Researcher: The target is an Agenet domain-containing protein: MTGFEPDTELVSRLSLPSHVVVLVDGRWYRGWLIGREHEETGWTGTVQYEGDDGTERTERLPANRIALPESHRPTERAS

The starting design is a 76-residue minibinder: MREIIRLGEEIERVESDEEFERLARELLRLIMEALREARRAGVGEAEMAEINRLFGRTVRKSVRARERLARARAAQ

The predicted pose of the binder on its target:
């Protein structure tokens, strides 16, 4: 992921549903952010993704494990 | 759960971006409520897996509907 940079406020700004990548068990999966909550420890996002074995999963993850599929969205890079 | 399924079927037939946004917002709200209820009730692994399969299918239907609308716009 070229230009990837974690943004812990990203989860609070994205529209729902949004295409994201999520870090689970040391690997990045493509998925969808479908919900979010602001908790005492910070933002958490609820993400839907498909695991390596094809299993559908819905997990709550801290914001630092959720990122845009690419760090530079086409509109940002086309500045 | 029945309303989630119904909205998933409805969103597959949506013809405008505005209607899509409205249906997707409601659909995701219902999914989040169902997740909270399932966790609060302490449902077992087998039931949670079934619920996740429903959610995955429903989210994918929503994504496909968005892609269809985007293709239709590009063709106009």

Where do they meet?

Modeller: Binder helices 2 and 3 lie across the target's strands and a loop carrying L16 and P17. Binder L28, M32, V59 and V63 cover a largely hydrophobic patch that includes those loop residues and target W32 and I34. Binder N52 faces a more polar stretch, target E56, R57 and T58. All structures and outcomes here are computed, and none has been checked by experiment.

Researcher: What does N52→Y do, in helix 3?

Modeller: The variant is predicted to bind far worse than the start, which remains the current lead. Asparagine rests against target E56 and R57 and hydrogen-bonds to T58. With tyrosine, the binder cannot be placed reliably, so the cause is unclear.

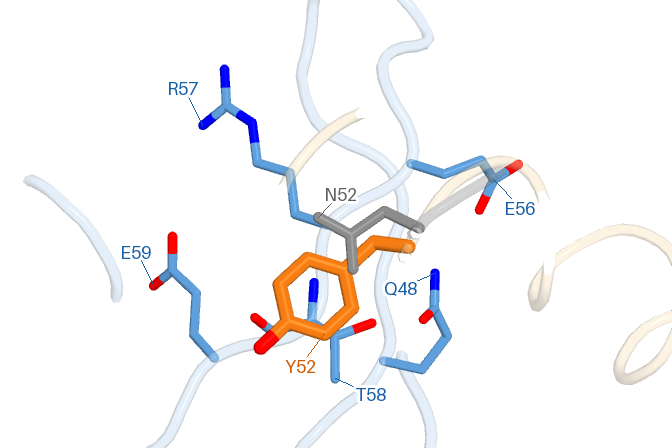
N52→Y overlaid on the earlier pose near target E56, R57 and T58, with the old side chain gray, the new one orange and target residues blue. These views use one predicted model apiece and draw its polar contacts as dashes; only those that persist from model to model count as bonds in the text.

Researcher: And G56→T with V59→L, on the same helix?

Modeller: That pair is predicted to bind worse. Binder G56 grazes target Q48 and E56, while V59 sits against target W32 and I34. The variant has no dependable placement. Both mutations add bulk and might crowd the interface, but neither can be singled out.

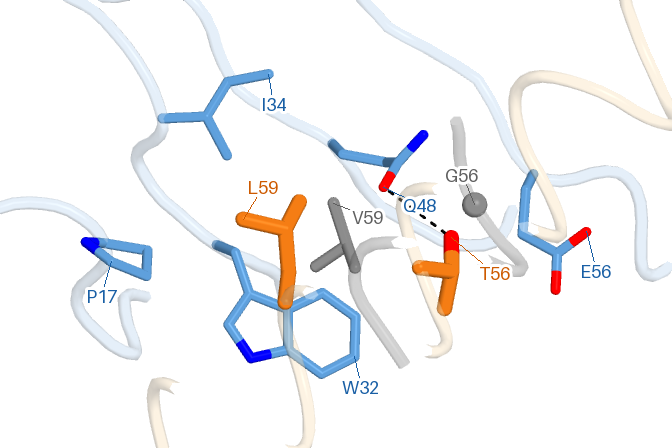
G56→T and V59→L, with target W32, I34, Q48 and E56.

Researcher: What about N52→R with F55→V, also in helix 3?

Modeller: This variant is predicted to bind better and becomes the current lead. Arginine lies along target R57 and T58, without asparagine's hydrogen bond. Valine settles against target Q48, which phenylalanine only brushed. The smaller side chain may let the helix seat more closely, though either mutation could account for the gain.

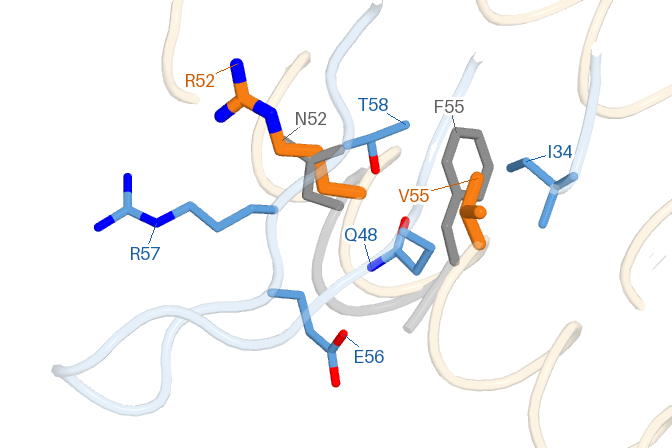
N52→R and F55→V, with target Q48, E56, R57 and T58.

Researcher: How does G56→P fare?

Modeller: Predicted binding is far worse. Glycine's light contact with target Q48 and E56 gives way to an uncertain binding position. Proline lacks the backbone hydrogen that a helix uses for hydrogen bonding, so it probably distorts helix 3.

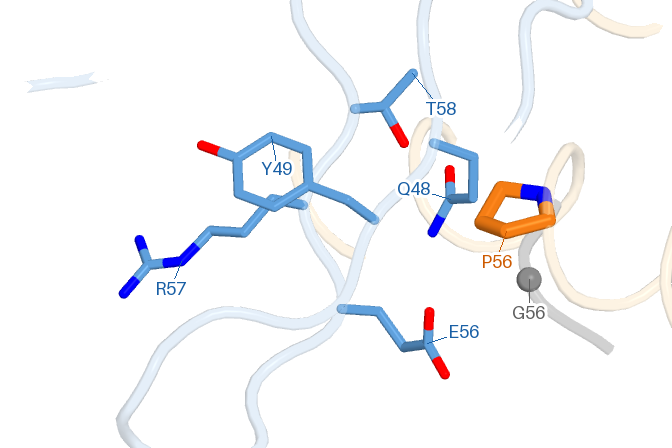
G56→P overlaid on the earlier pose, near target Q48 and E56.

Researcher: Suppose M32→R in helix 2 comes with V59→I.

Modeller: Together they are predicted to bind far worse. Binder M32 covers target G35 and T46, and binder V59 meets target W32 and I34, whereas the variant finds no convincing arrangement. Burying arginine's charge could be costly, but the larger isoleucine may also contribute.

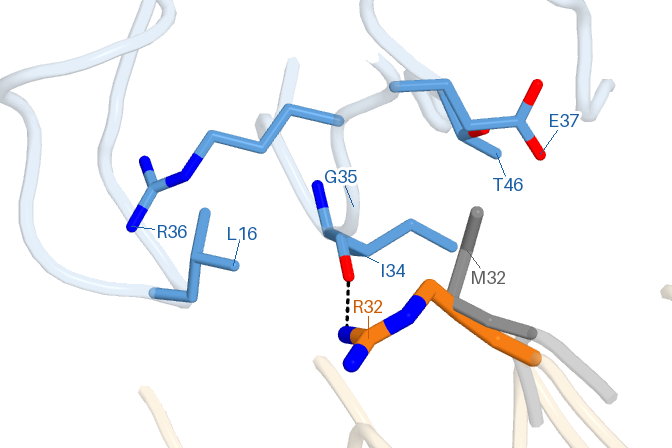
M32→R, with target I34, G35 and T46.

Researcher: And M32→S alone?

Modeller: It too is predicted to bind far worse, and its position on the target is unresolved. Serine is short and polar, so it probably cannot replace methionine's nonpolar cover over target G35 and T46.

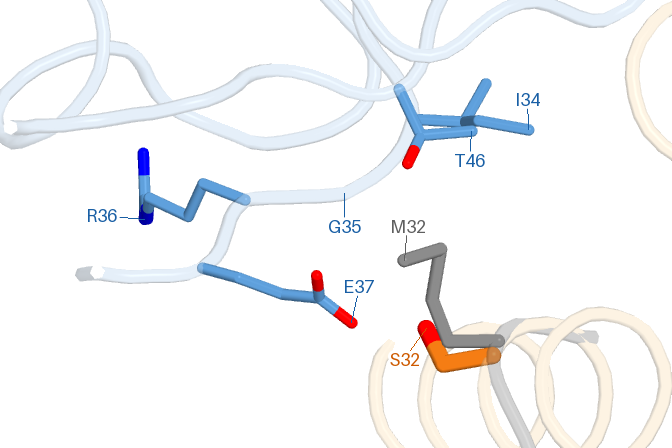
M32→S overlaid on the earlier pose, near target G35 and T46.

Researcher: What happens with R39→Y, in helix 2?

Modeller: The prediction is for much worse binding, with no trustworthy placement. Binder R39 is close to target R60, so removing a positive charge might seem helpful. That contact does not explain the loss.

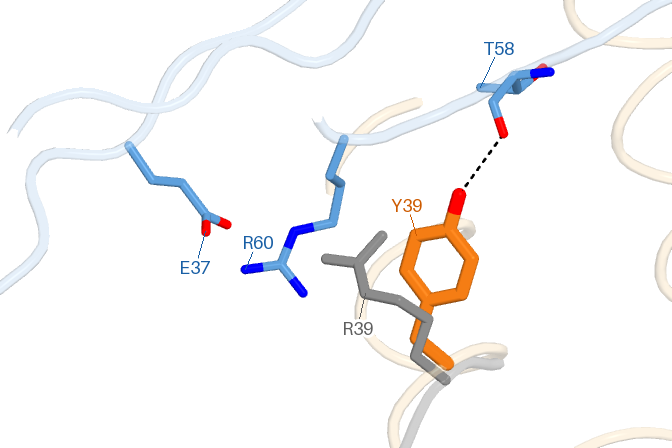
R39→Y, with target E37, T58 and R60.

Researcher: What about F20→Y, earlier in that helix?

Modeller: It is predicted to bind better, and Y20 joins the current lead. Phenylalanine has no consistent target contact, while tyrosine, with its added hydroxyl, just reaches target P17. Binder M32 also gains contact with target I34, so a subtle shift in seating may contribute.

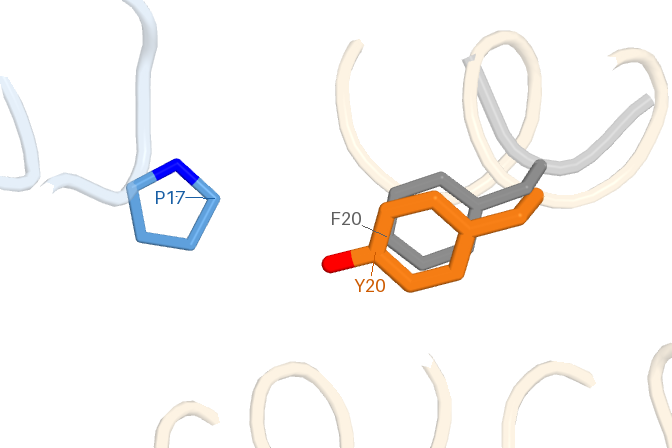
F20→Y, with target P17.

Researcher: How about R39→D?

Modeller: This variant is predicted to bind far worse. Aspartate could in principle attract target R60, which arginine lies near, but it makes no lasting contact. The target is acidic overall, so one possibility is that positive charge here helps at longer range.

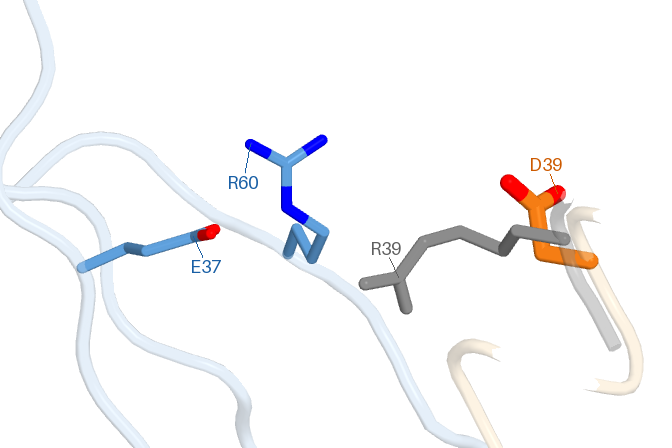
R39→D, with target E37 and R60.

Researcher: And M32→Q combined with V63→I, in helix 3?

Modeller: Far worse binding is predicted. In the current lead, M32 touches target I34, G35 and T46, and V63 leans on target W32. The variant has no reliable fit. Glutamine's polarity or isoleucine's extra bulk could be responsible.

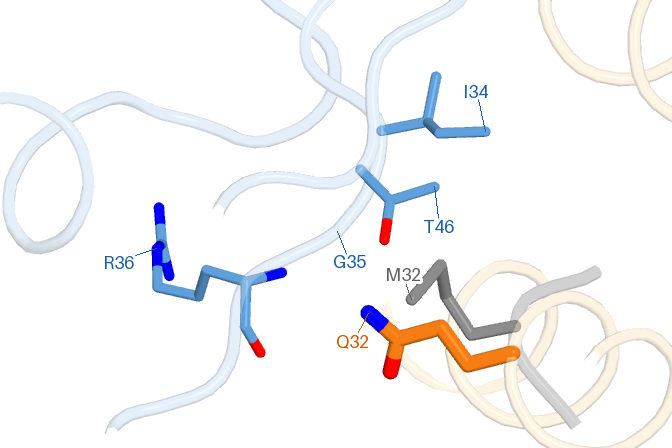
M32→Q, with target I34, G35 and T46.

Researcher: What does M32→L give?

Modeller: Predicted binding is about the same, so methionine stays. Leucine keeps the contacts with target I34, G35 and T46. Set beside serine, this suggests that the position needs a sizeable hydrophobic side chain, with or without sulfur.

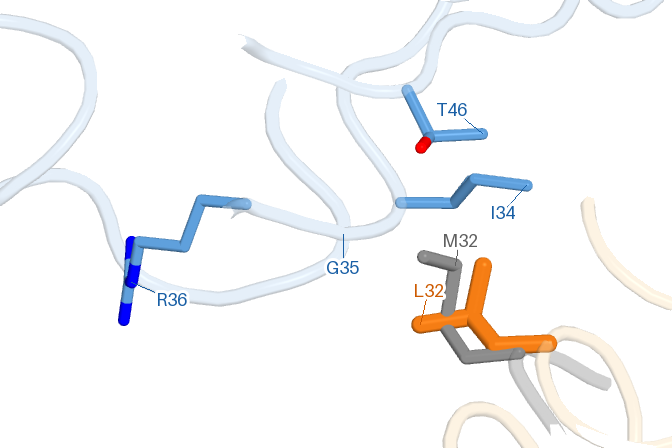
M32→L, with target I34, G35 and T46.

Researcher: What about S62→I, in helix 3?

Modeller: The variant is predicted to bind better and takes over as the current lead. Serine only skims target P17, whereas isoleucine rests against it. A larger, nonpolar side chain plausibly suits the hydrocarbon face of the proline ring.

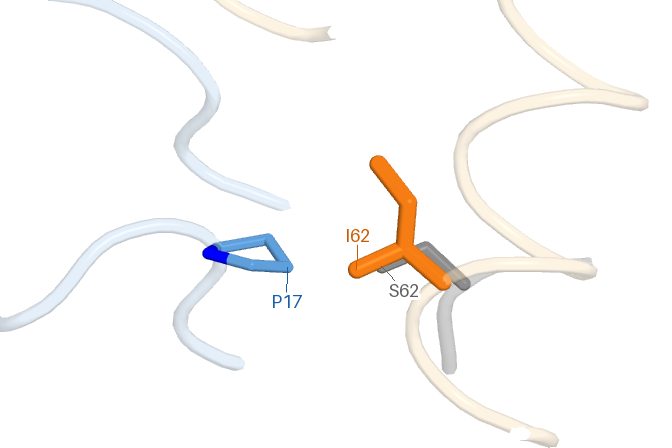
S62→I, with target P17.

Researcher: And R52→Y?

Modeller: It is predicted to bind about equally well, and arginine is kept. Arginine contacts target E56, R57 and T58 and makes a backbone hydrogen bond with Q48. Tyrosine retains only E56 and T58, and binder L35 loses touch with target T58. Tyrosine's poor result in the starting design therefore seems to depend on context, perhaps on the binder's neighbouring F55.

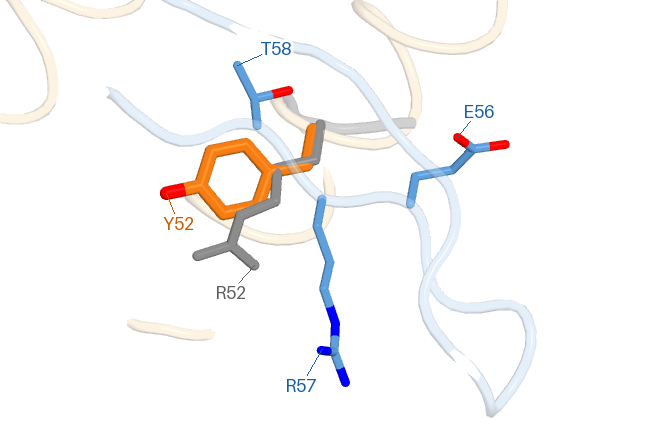
R52→Y, with target E56, R57 and T58.

Researcher: How does L28→K fare, in helix 2?

Modeller: With lysine, the design is predicted to bind far worse. Leucine nestles among target L16, P17 and I34, while the variant cannot be positioned with any certainty. Those nonpolar residues probably offer nothing to compensate a buried charge.

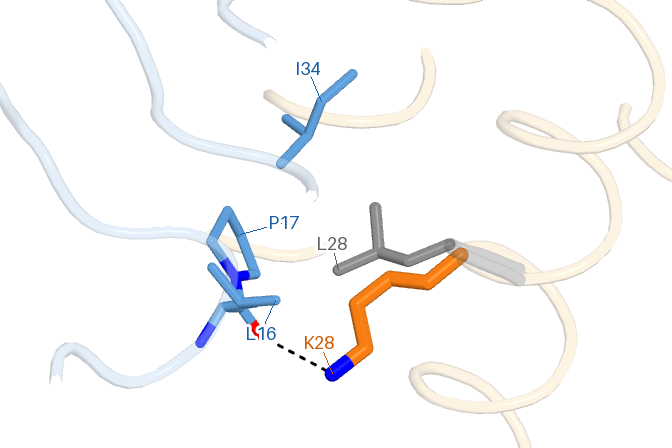
L28→K, with target L16, P17 and I34.

Researcher: And L35→V, further along?

Modeller: Predicted binding is essentially unchanged, and leucine stays. Both side chains touch target T58, so the shorter hydrophobic residue appears sufficient.

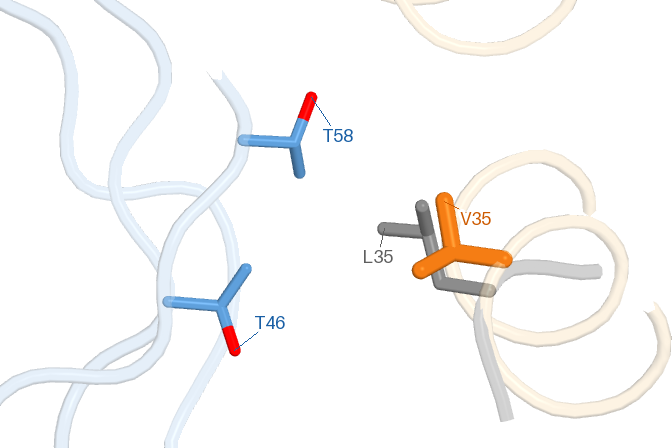
L35→V, with target T46 and T58.

Researcher: What about its neighbour, R36→K?

Modeller: This is predicted to bind much as the current lead does, so R36 remains. Arginine forms a salt bridge with target E37, while lysine keeps the charge without a stable partner. That particular bridge seems dispensable.

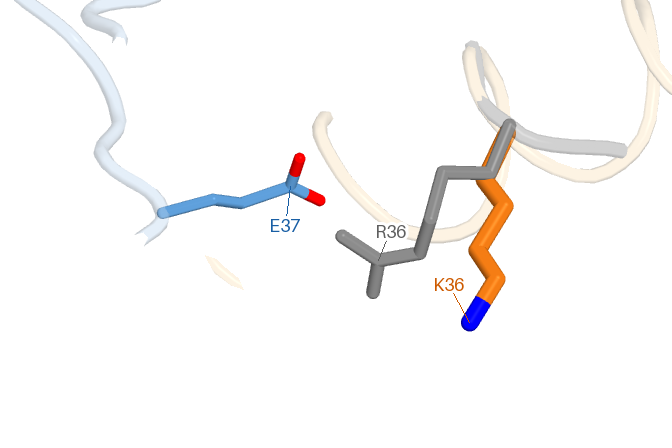
R36→K, with target E37.

Researcher: What if L28→F comes with R39→Q?

Modeller: The pair is predicted to bind far worse. Phenylalanine meets target L16, P17 and I34, as leucine does. Glutamine gives up arginine's contact with target R60, and binder R52 no longer touches target T58. The bulkier ring, the lost charge or both could be to blame.

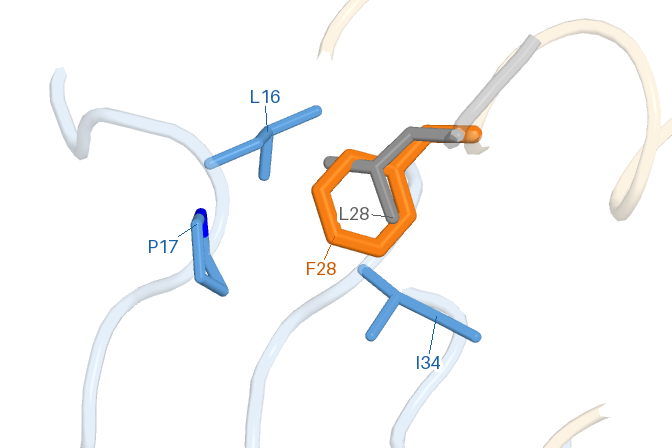
L28→F, with target L16, P17 and I34.

Researcher: And R39→K?

Modeller: Little changes in predicted binding, and the current lead stands. Lysine also loses the contact with target R60, and binder R52 again leaves target T58, so those contacts look inessential. Among the replacements at position 39, only lysine stays positive and only lysine is tolerated, which suggests that charge matters.

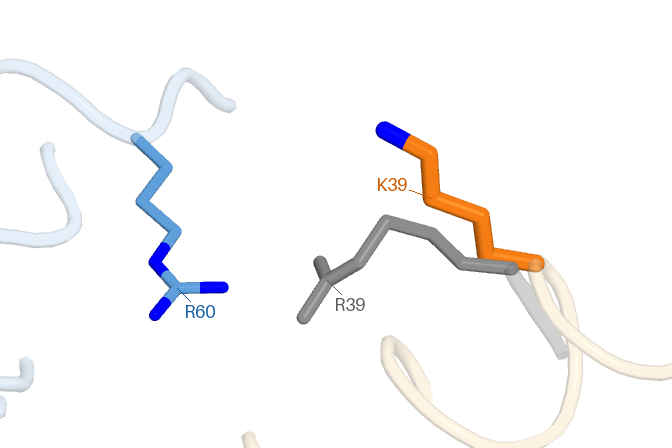
R39→K, with target R60.

Researcher: Which design comes out best overall?

Modeller: The one carrying F20→Y, N52→R, F55→V and S62→I. It is predicted to bind far better than the start, with a confidently modelled interface. Its sequence is: MREIIRLGEEIERVESDEEYERLARELLRLIMEALREARRAGVGEAEMAEIRRLVGRTVRKIVRARERLARARAAQ

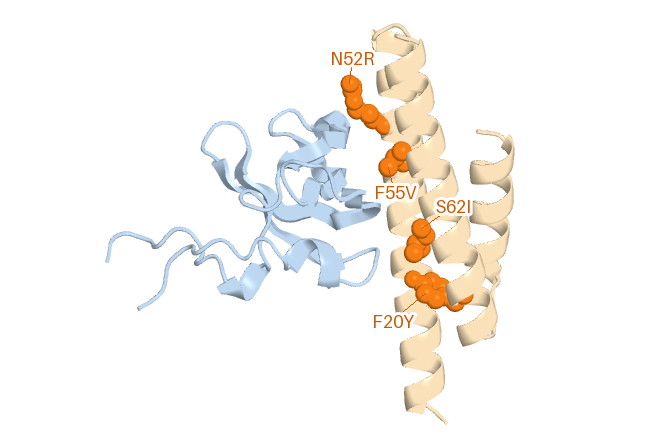
The final complex, with the target pale blue, the binder pale orange and side chains that differ from the start as orange spheres.

Researcher: So what does this target want from a binder?

Modeller: The predictions favor a hydrophobic centre: binder L28 against target L16, P17 and I34, methionine or leucine at 32 over target G35 and T46, and valines at 59 and 63 on target W32. Around target P17, they favor binder I62 and Y20, while binder R66 hydrogen-bonds to the proline's backbone.

On the polar side, binder R52 and V55 are favored as a pair, near target Q48 and the strand from E56 to T58. In the best design, position 52 also accepts tyrosine, 35 takes leucine or valine, and 36 and 39 take arginine or lysine. Binder R60 forms a salt bridge with target E56, though no variant tests its importance.

The predictions argue against lysine at 28, a small polar residue at 32, proline at 56 and loss of the positive charge at 39. Enlarging binder V59 or V63 also calls for caution, although that evidence comes only from paired mutations.